# A minibinder against a Deinococcus molybdopterin-guanine dinucleotide biosynthesis protein

Target, the putative molybdopterin-guanine dinucleotide biosynthesis protein A from Deinococcus: MTGVILAGGQSRRFGSDKALARLGGHTLLERVAASLDSCPQRLLLAPPGRYALPGWTVQAEARAGEGPLAALETALAWAAAQAGPGWVALSGVDYPLLTPAVWQVLAAAAGPGHLAAGFLGGGTDPEPLPALYHTALLPRVTAALDAGERRLRQPWLEEVGVWLDPLAAGLPPGTLADADTPADLAALERG

Starting minibinder, 64 residues: RRRRRRRKVLRARAEELDDGNVRIRVSYNGFEREGVASSSPSDRAALFHYFKSLLEARVEREER

Folding the sequences together gives this model.
């Protein structure tokens, strides 16, 4: 399984670089990376030189500035080149409470006949991150980008996936809490 | 048409019950299975995988 982190975007609502914000003495980037440390291939999609993340390959997105579907294309292409057909674990830095258990749960749910595995949000709709995506999606992702699609939330992608409530997956409450603002981080520090 | 596409999505929903058990509902292509698991993570996962297998077999049979 290939681990990929998206850290190339700007975080306007955060007022600073969110990837370098801290929770419990570690950057958000470091915390998400720790959940994927056991992946044999690890890619950080970010401008070269912007972050120090030992043990991770850094690469700019092939279609820089074209949104998260384009980031998925880069991730799938890189993973296929490194390891052939397989699963990619994809996340932004917004989920600082991720653990290896999250990815293990998704890997167990990802089976024959599906090309994605992820979680349901509060409105019972699939959430595109964090999630697993199979490299076999690459031709469809490229075609969608060529047709002008940019969002990762796509009905054709959801249709090939398995989507779990975190409670059905056996995860502790709050494991997928996101951090979009400094106030969110302060709340997570308290507890 | 959008409803049809959403019915093809495999979903596992969960609801915590008053006794600490968890009701799990798995849906796929208009078919659904529902049951109750303990709060144990392994019991929840086992019930999910069981229902997923049953629904996948049902959908494959219906698409012939």
């Amino acid at each position: 399984m290939t681990g990929v982190i998206l850290a190339g975007g700007q975080s306007r609502r955060f007022g600073s670089d969110k990837a370098l914000a801290r929770l419990g003495g570690h950057t958000l980037l470091e915390r998400v990376a720790a959940s994927l440390d056991s992946c044999p291939q690890r890619l950080l999609l970010a401008p070269p030189g912007r972050y120090a993340l030992p043990g991770w390959t850094v690469q700019a997105e092939a279609r820089a500035g074209e949104g998260p579907l384009a980031a998925l294309e880069t991730a799938l292409a890189w993973a296929a080149a490194q390891a052939g057909p397989g699963w990619v674990a994809l996340s932004g830095v917004d989920y600082p409470l991720l653990t290896p258990a999250v990815w293990q749960v998704l890997a167990a749910a990802a089976g024959p006949g599906h090309l994605a595995a992820g979680f349901l949000g509060g409105g019972t709709d699939p959430e595109p991150l964090p999630a697993l995506y199979h490299t076999a999606l690459l031709p469809r992702v490229t075609a969608a980008l060529d047709a002008g699609e940019r969002r990762l939330r796509q009905p054709w992608l959801e249709e090939v996936g398995v989507w779990l409530d975190p409670l059905a997956a056996g995860l502790p409450p709050g494991t997928l809490a996101d951090a979009d603002t400094p106030a969110d981080l302060a709340a997570l520090e308290r507890g | 048409r959008r409803r049809r596409r959403r019915r093809k999505v495999l979903r596992a929903r969960a609801e915590e019950l008053d006794d600490g058990n968890v009701r799990i509902r798995v849906s796929y292509n208009g078919f659904e299975r529902e049951g109750v698991a303990s709060s144990s993570p392994s019991d929840r996962a086992a019930l999910f995988h069981y229902f997923k297998s049953l629904l996948e077999a049902r959908v494959e049979r219906e698409e012939r």

The site centred on a target strand, G161 to L164, and the stretch after it, D165 to P173, which included a short helix. Target A108, A109 and H114 lay alongside. The binder's first strand paired with the target strand through backbone hydrogen bonds, while its second strand and its helix added side-chain contacts. All target residues discussed here are numbered above 100, and all mutations were in the binder.

Every structure and every verdict on binding came from computation, not measurement. Each candidate was made from, and compared with, the current lead, which was initially the starting design.

## The paired strand and the binder helix

The first candidate combined A to N at position 12 with E to K at position 56, and predicted binding worsened sharply. The backbone of A12 had hydrogen-bonded to target W163 and D165, and E56, in the helix, had hydrogen-bonded to target H114. The candidate could not be placed reliably on the target. Asparagine may have crowded the strand pairing, or lysine may have been a poor partner for the histidine, but the two effects could not be separated.

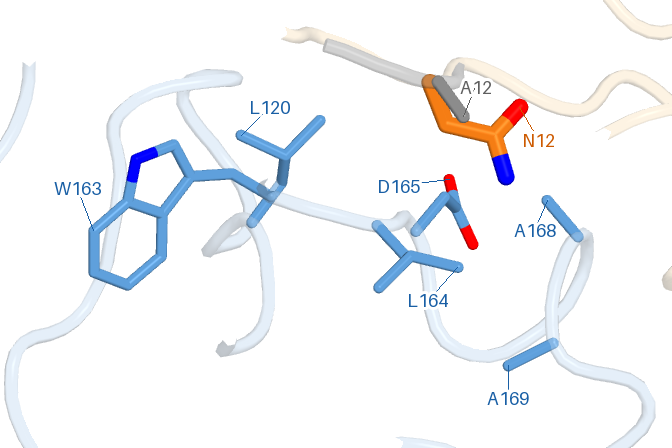
A to N at position 12, overlaid on the earlier pose near target W163, L164 and D165, with the old side chain gray, the new one orange and target residues blue. Throughout, dashed lines are the polar contacts of just the one model drawn; a bond that most other predictions lack is treated as absent in the text.

With R to S at position 13 and R to Y at position 44, the binder was expected to bind far less avidly. R13 had only grazed target L120, T124 and D165. R44 had rested against target L167 and G170 and hydrogen-bonded to the L167 backbone. No dependable pose emerged. Position 44 seemed the likelier cause, since a rigid tyrosine cannot easily copy arginine's flexible reach to a backbone carbonyl.

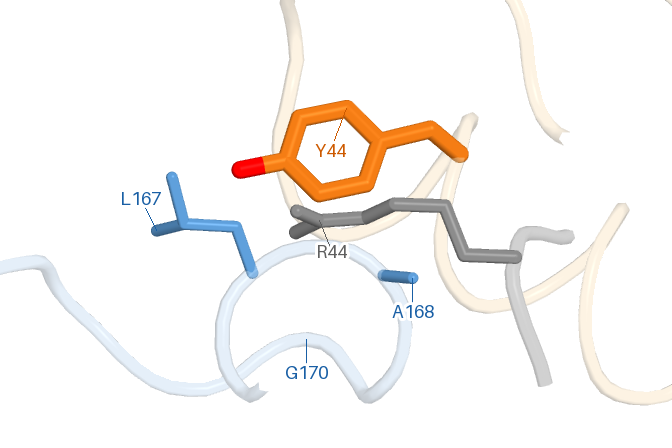
R to Y at position 44, with target L167, A168 and G170.

The computed effect of A to V at position 12, together with E to V at position 16, was detrimental. A12 had been part of the strand pairing, whereas E16 had scarcely reached target L167. The new arrangement was uncertain. Valine generally suits strands, but its branched side chain may have been too wide for position 12.

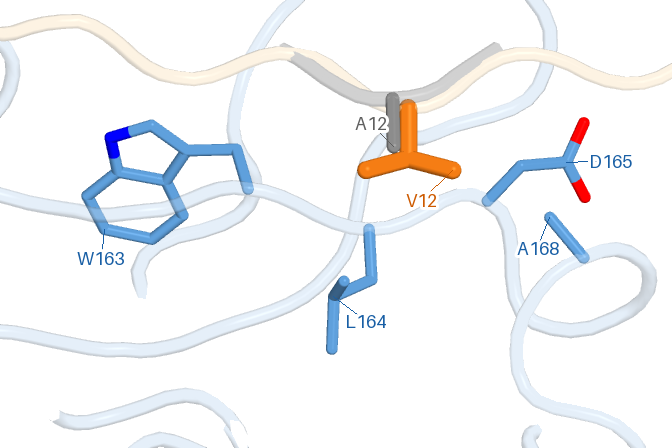
A to V at position 12, with target W163, L164, D165 and A168.

Next came P to D at position 41, and predicted binding improved. The proline, in the binder helix, had lain against target G170, and the aspartate touched both G170 and P172. Elsewhere, binder E16 settled against target L167, while binder E56 lost its hydrogen bond to H114. No salt bridge appeared for the aspartate, so the gain may have come from a small reseating of the helix against the target loop. This candidate became the current lead, and D41 was carried forward.

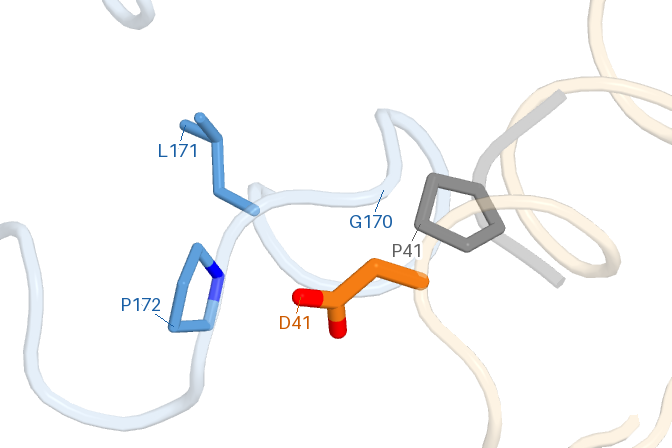
P to D at position 41, with target G170, L171 and P172.

## The first strand and the loop leading into it

With A to Y at position 12 and E to L at position 16, the binder was predicted to hold the target much more weakly. In the current lead, A12 made its backbone bonds and also packed against target L164, while E16 leaned on L167. The candidate had no trustworthy pose. An aromatic ring probably could not fit where a methyl group had sat, although the leucine may have contributed.

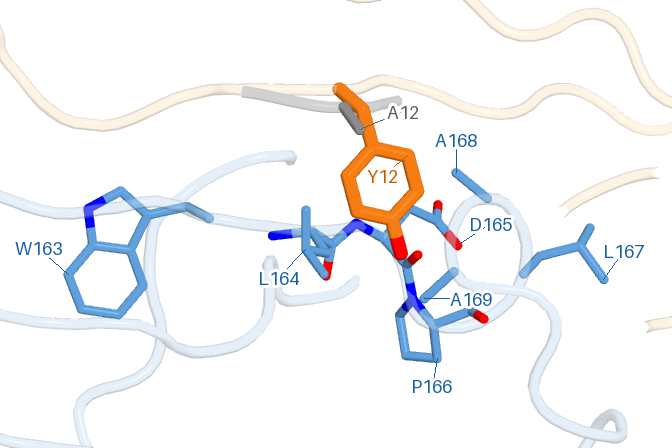
A to Y at position 12, overlaid on the earlier pose beside target W163 to A169.

The effect of A to R at position 12 plus A to N at position 14 on modelled binding was strongly detrimental. Both alanines had faced the target, A12 at L164 and A14 against D165, L167 and A168. The new contacts could not be established. Larger polar groups on this face plausibly held the strands apart.

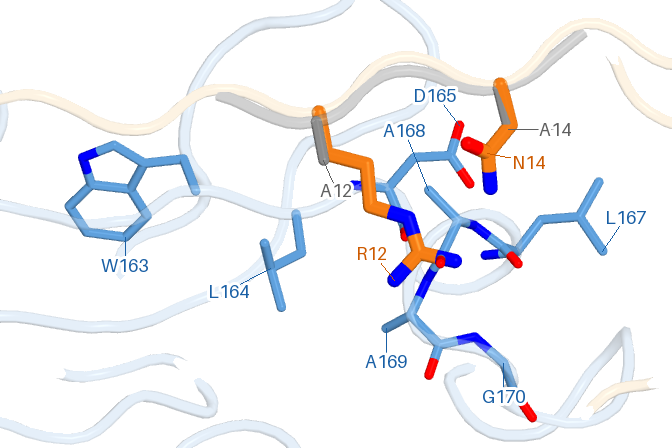
A to R at position 12 and A to N at position 14, overlaid on the earlier pose near target L164, D165, L167 and A168.

For K to R at position 8, predicted binding held about level. This loop residue kept its backbone hydrogen bond to target H114, and arginine added a contact with G113. The charge and the backbone bond were both preserved, which may explain why so little changed. The current lead kept K8.

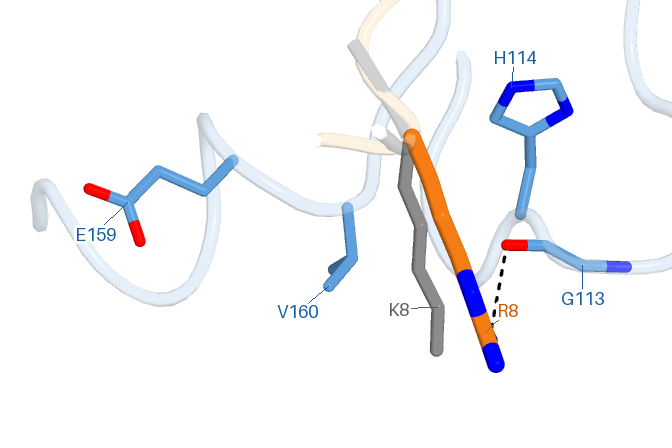
K to R at position 8, with target G113, H114, E159 and V160.

With L to K at position 10, the expected grip on the target was far weaker. L10 had formed backbone hydrogen bonds with target G161 and W163 and laid its side chain on V162. The lysine variant found no convincing placement. A charged group was probably a poor substitute for leucine against that nonpolar valine.

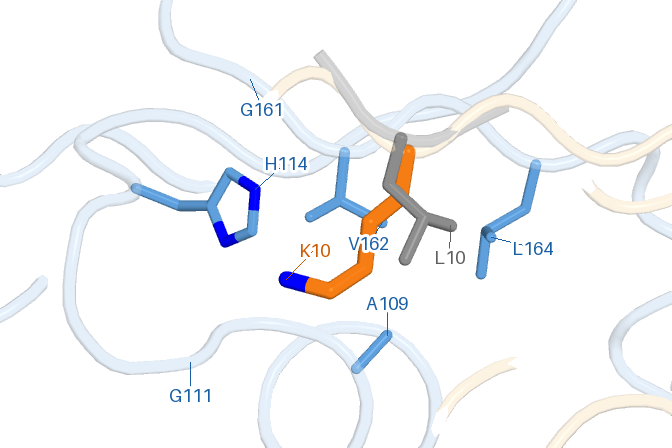
L to K at position 10, overlaid on the earlier pose near target H114, G161, V162 and L164.

## Around target A168 and the flanks of the strand

The predicted effect of A to S at position 14 with A to G at position 45 was unfavorable. S14 kept the packing against target L167 and A168 and hydrogen-bonded to D165 through both backbone and side chain. Position 45 only skimmed target A168 to G170, before and after. The contacts alone did not explain the loss. Burying a hydroxyl may have cost more than its bond returned, or glycine may have loosened the binder helix.

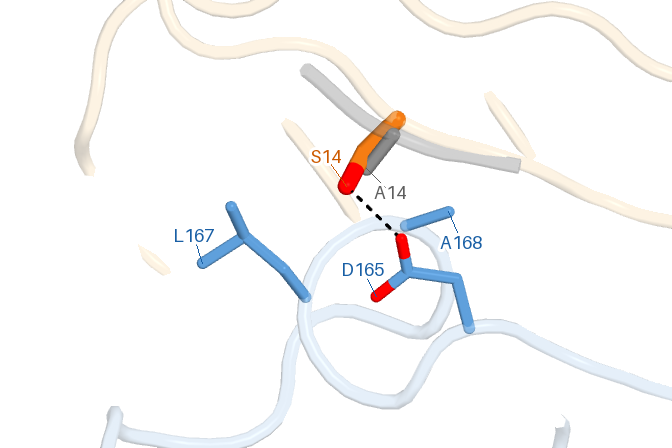
A to S at position 14, with target D165, L167 and A168.

Another candidate paired V to L at position 9 with K to D at position 52, and computed binding fell steeply. V9 had touched target E159, and K52 had lain against target A109. No reliable complex was obtained. Aspartate lacks lysine's long aliphatic stem and reverses its charge, which could have mattered, but a poor fit of leucine was not excluded.

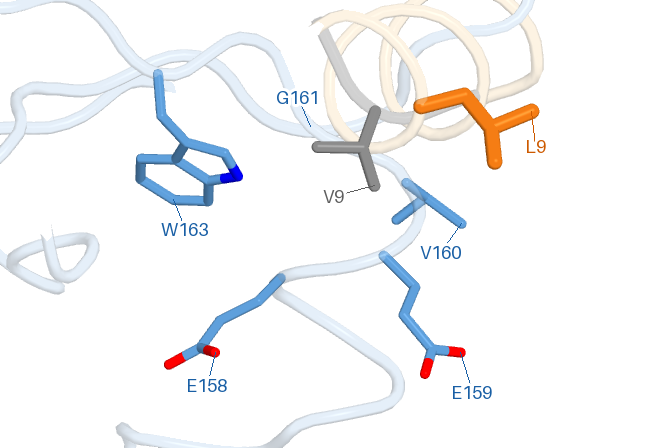
V to L at position 9, overlaid on the earlier pose near target E158, E159, V160 and W163.

With A to Q at position 14 alone, the binder was predicted to bind much less tightly. The alanine methyl had nestled among target D165, L167 and A168, and with glutamine the pose became uncertain. The space appeared unable to accept a long polar side chain.

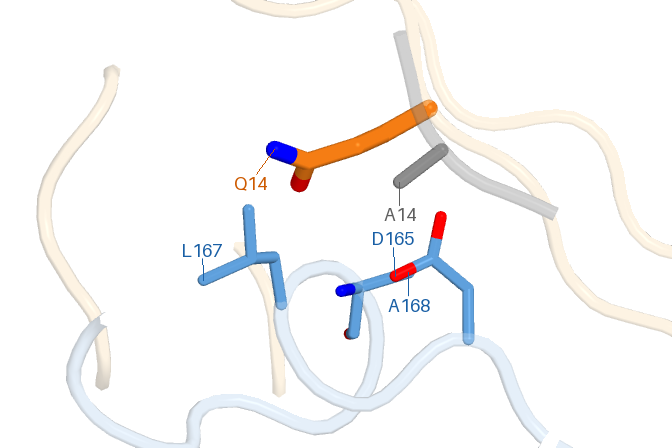
A to Q at position 14, with target D165, L167 and A168.

The effect of A to M at position 14 on predicted binding was severely detrimental. No credible pose replaced the alanine's fit against the same target residues. Because nonpolar methionine fared like glutamine, size looked a better explanation than polarity.

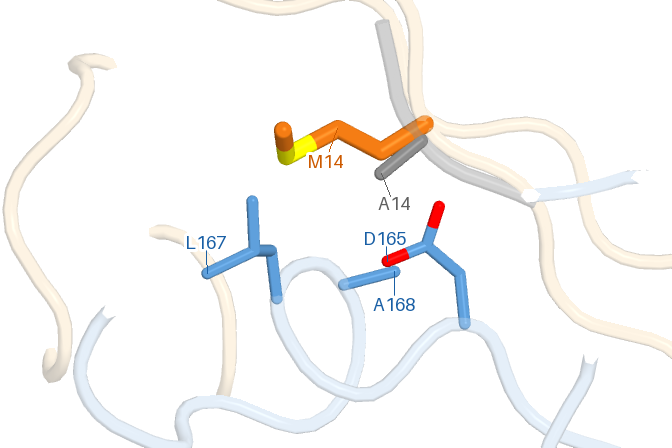
A to M at position 14, with target D165, L167 and A168.

In the case of I to R at position 24, modelled binding worsened greatly. I24, on the second strand, had packed against target A168, and the variant could not be positioned with confidence. Arginine probably put a charge into a nonpolar contact and may also have disturbed the binder's own fold.

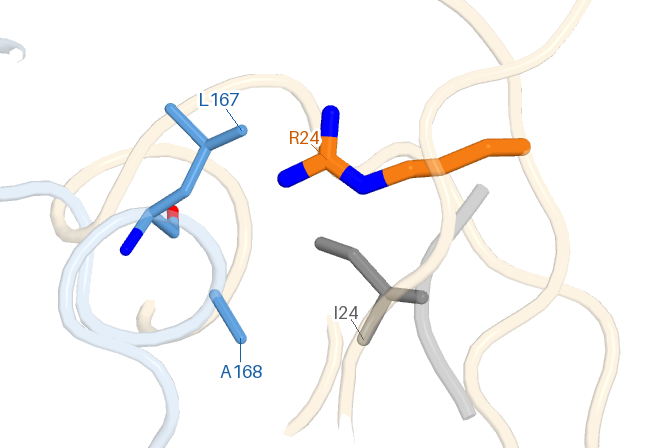
I to R at position 24, overlaid on the earlier pose near target L167 and A168.

## The binder strand beside target D165

With A to R at position 12 on its own, the binder was expected to bind far more weakly. A12's strand pairing and its contact with target L164 gave way to an unresolved pose. Arginine here was therefore damaging without the earlier accompanying mutation at position 14, consistent with too little room for a long charged side chain.

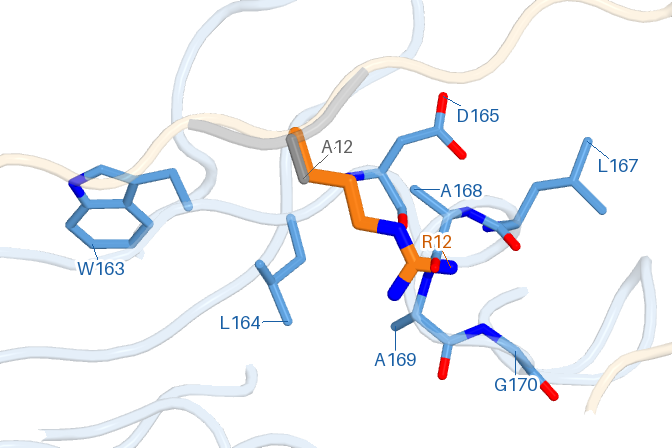
A to R at position 12, overlaid on the earlier pose near target W163, L164, D165 and A168.

The computed effect of R to T at position 13 with E to M at position 16 was favorable. Like the arginine, T13 only brushed target L120, D165 and A168, and M16 touched L167 less than the glutamate had. The contacts thus did not account for the gain. Threonine's preference for strands may have steadied the pairing segment, but neither mutation was tested alone. Both were carried forward in what became the current lead.

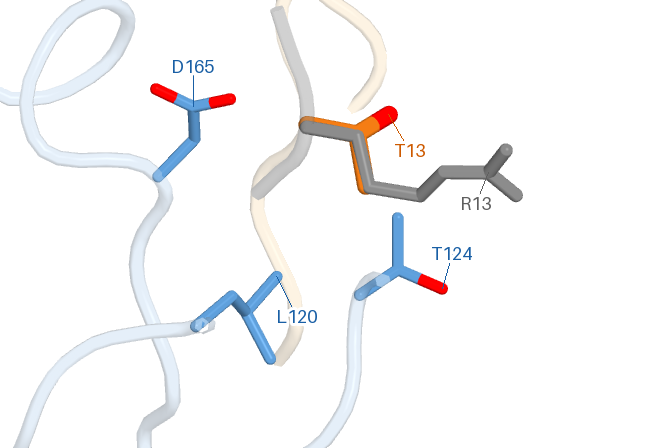
R to T at position 13, with target L120, T124 and D165.

When A to G at position 14 was combined with S to N at position 39, predicted binding dropped sharply. G14 made a backbone hydrogen bond to target D165 but lost the alanine's packing against D165, L167 and A168. Binder A12 also lost its contact with L164. In a binder loop, S39 had made no consistent contact, and N39 just reached target L167. The missing methyl group and a more flexible strand seemed the likelier causes, though the glycine was not tested separately.

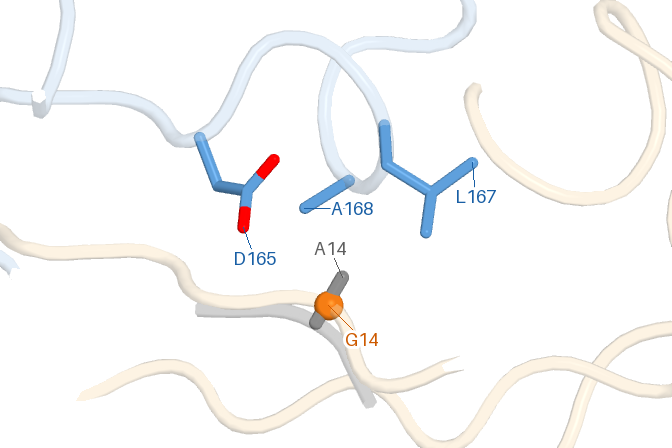
A to G at position 14, with target D165, L167 and A168.

## The whole interface

The best design carried P to D at position 41, R to T at position 13 and E to M at position 16. Its predicted binding was far better than the starting design's, and its interface was modelled with confidence.

Final sequence: RRRRRRRKVLRATAEMLDDGNVRIRVSYNGFEREGVASSSDSDRAALFHYFKSLLEARVEREER

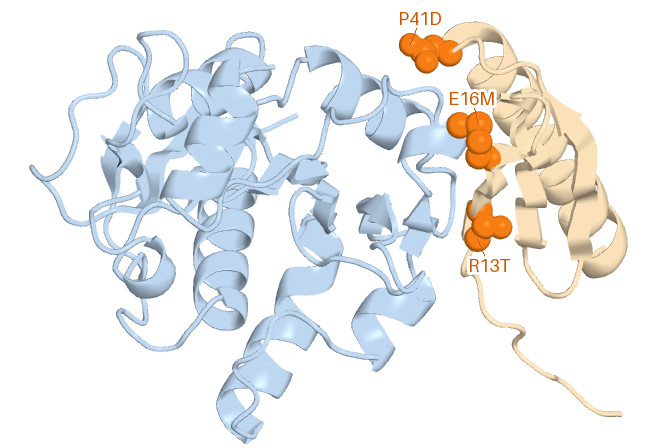
The final complex, with the target pale blue, the binder pale orange and the side chains that differ from the start as orange spheres.

The predictions favored a binder strand paired closely with target G161, W163 and D165 through the backbones of positions 10 and 12. They favored a nonpolar side chain at position 10, leucine against V162, and alanine at positions 12 and 14. Every candidate with a larger residue at either alanine did worse, as did the one with glycine at position 14, which suggested that a methyl group was about the size these spaces allowed.

Around that strand, the preferred design kept nonpolar I24 on target A168, D41 against G170 and P172, and R44 hydrogen-bonded to the backbones of L167 and L171. Binder F48, H49 and K52 covered target A108, A109 and L164, though none was tested alone. Position 8 accepted either lysine or arginine, and the lightly engaged positions 13 and 16 did better as threonine and methionine together. The predictions argued against bulk at positions 12 and 14, against positive charge at positions 10 and 24 and, less certainly, against giving up the long basic side chains at positions 44 and 52.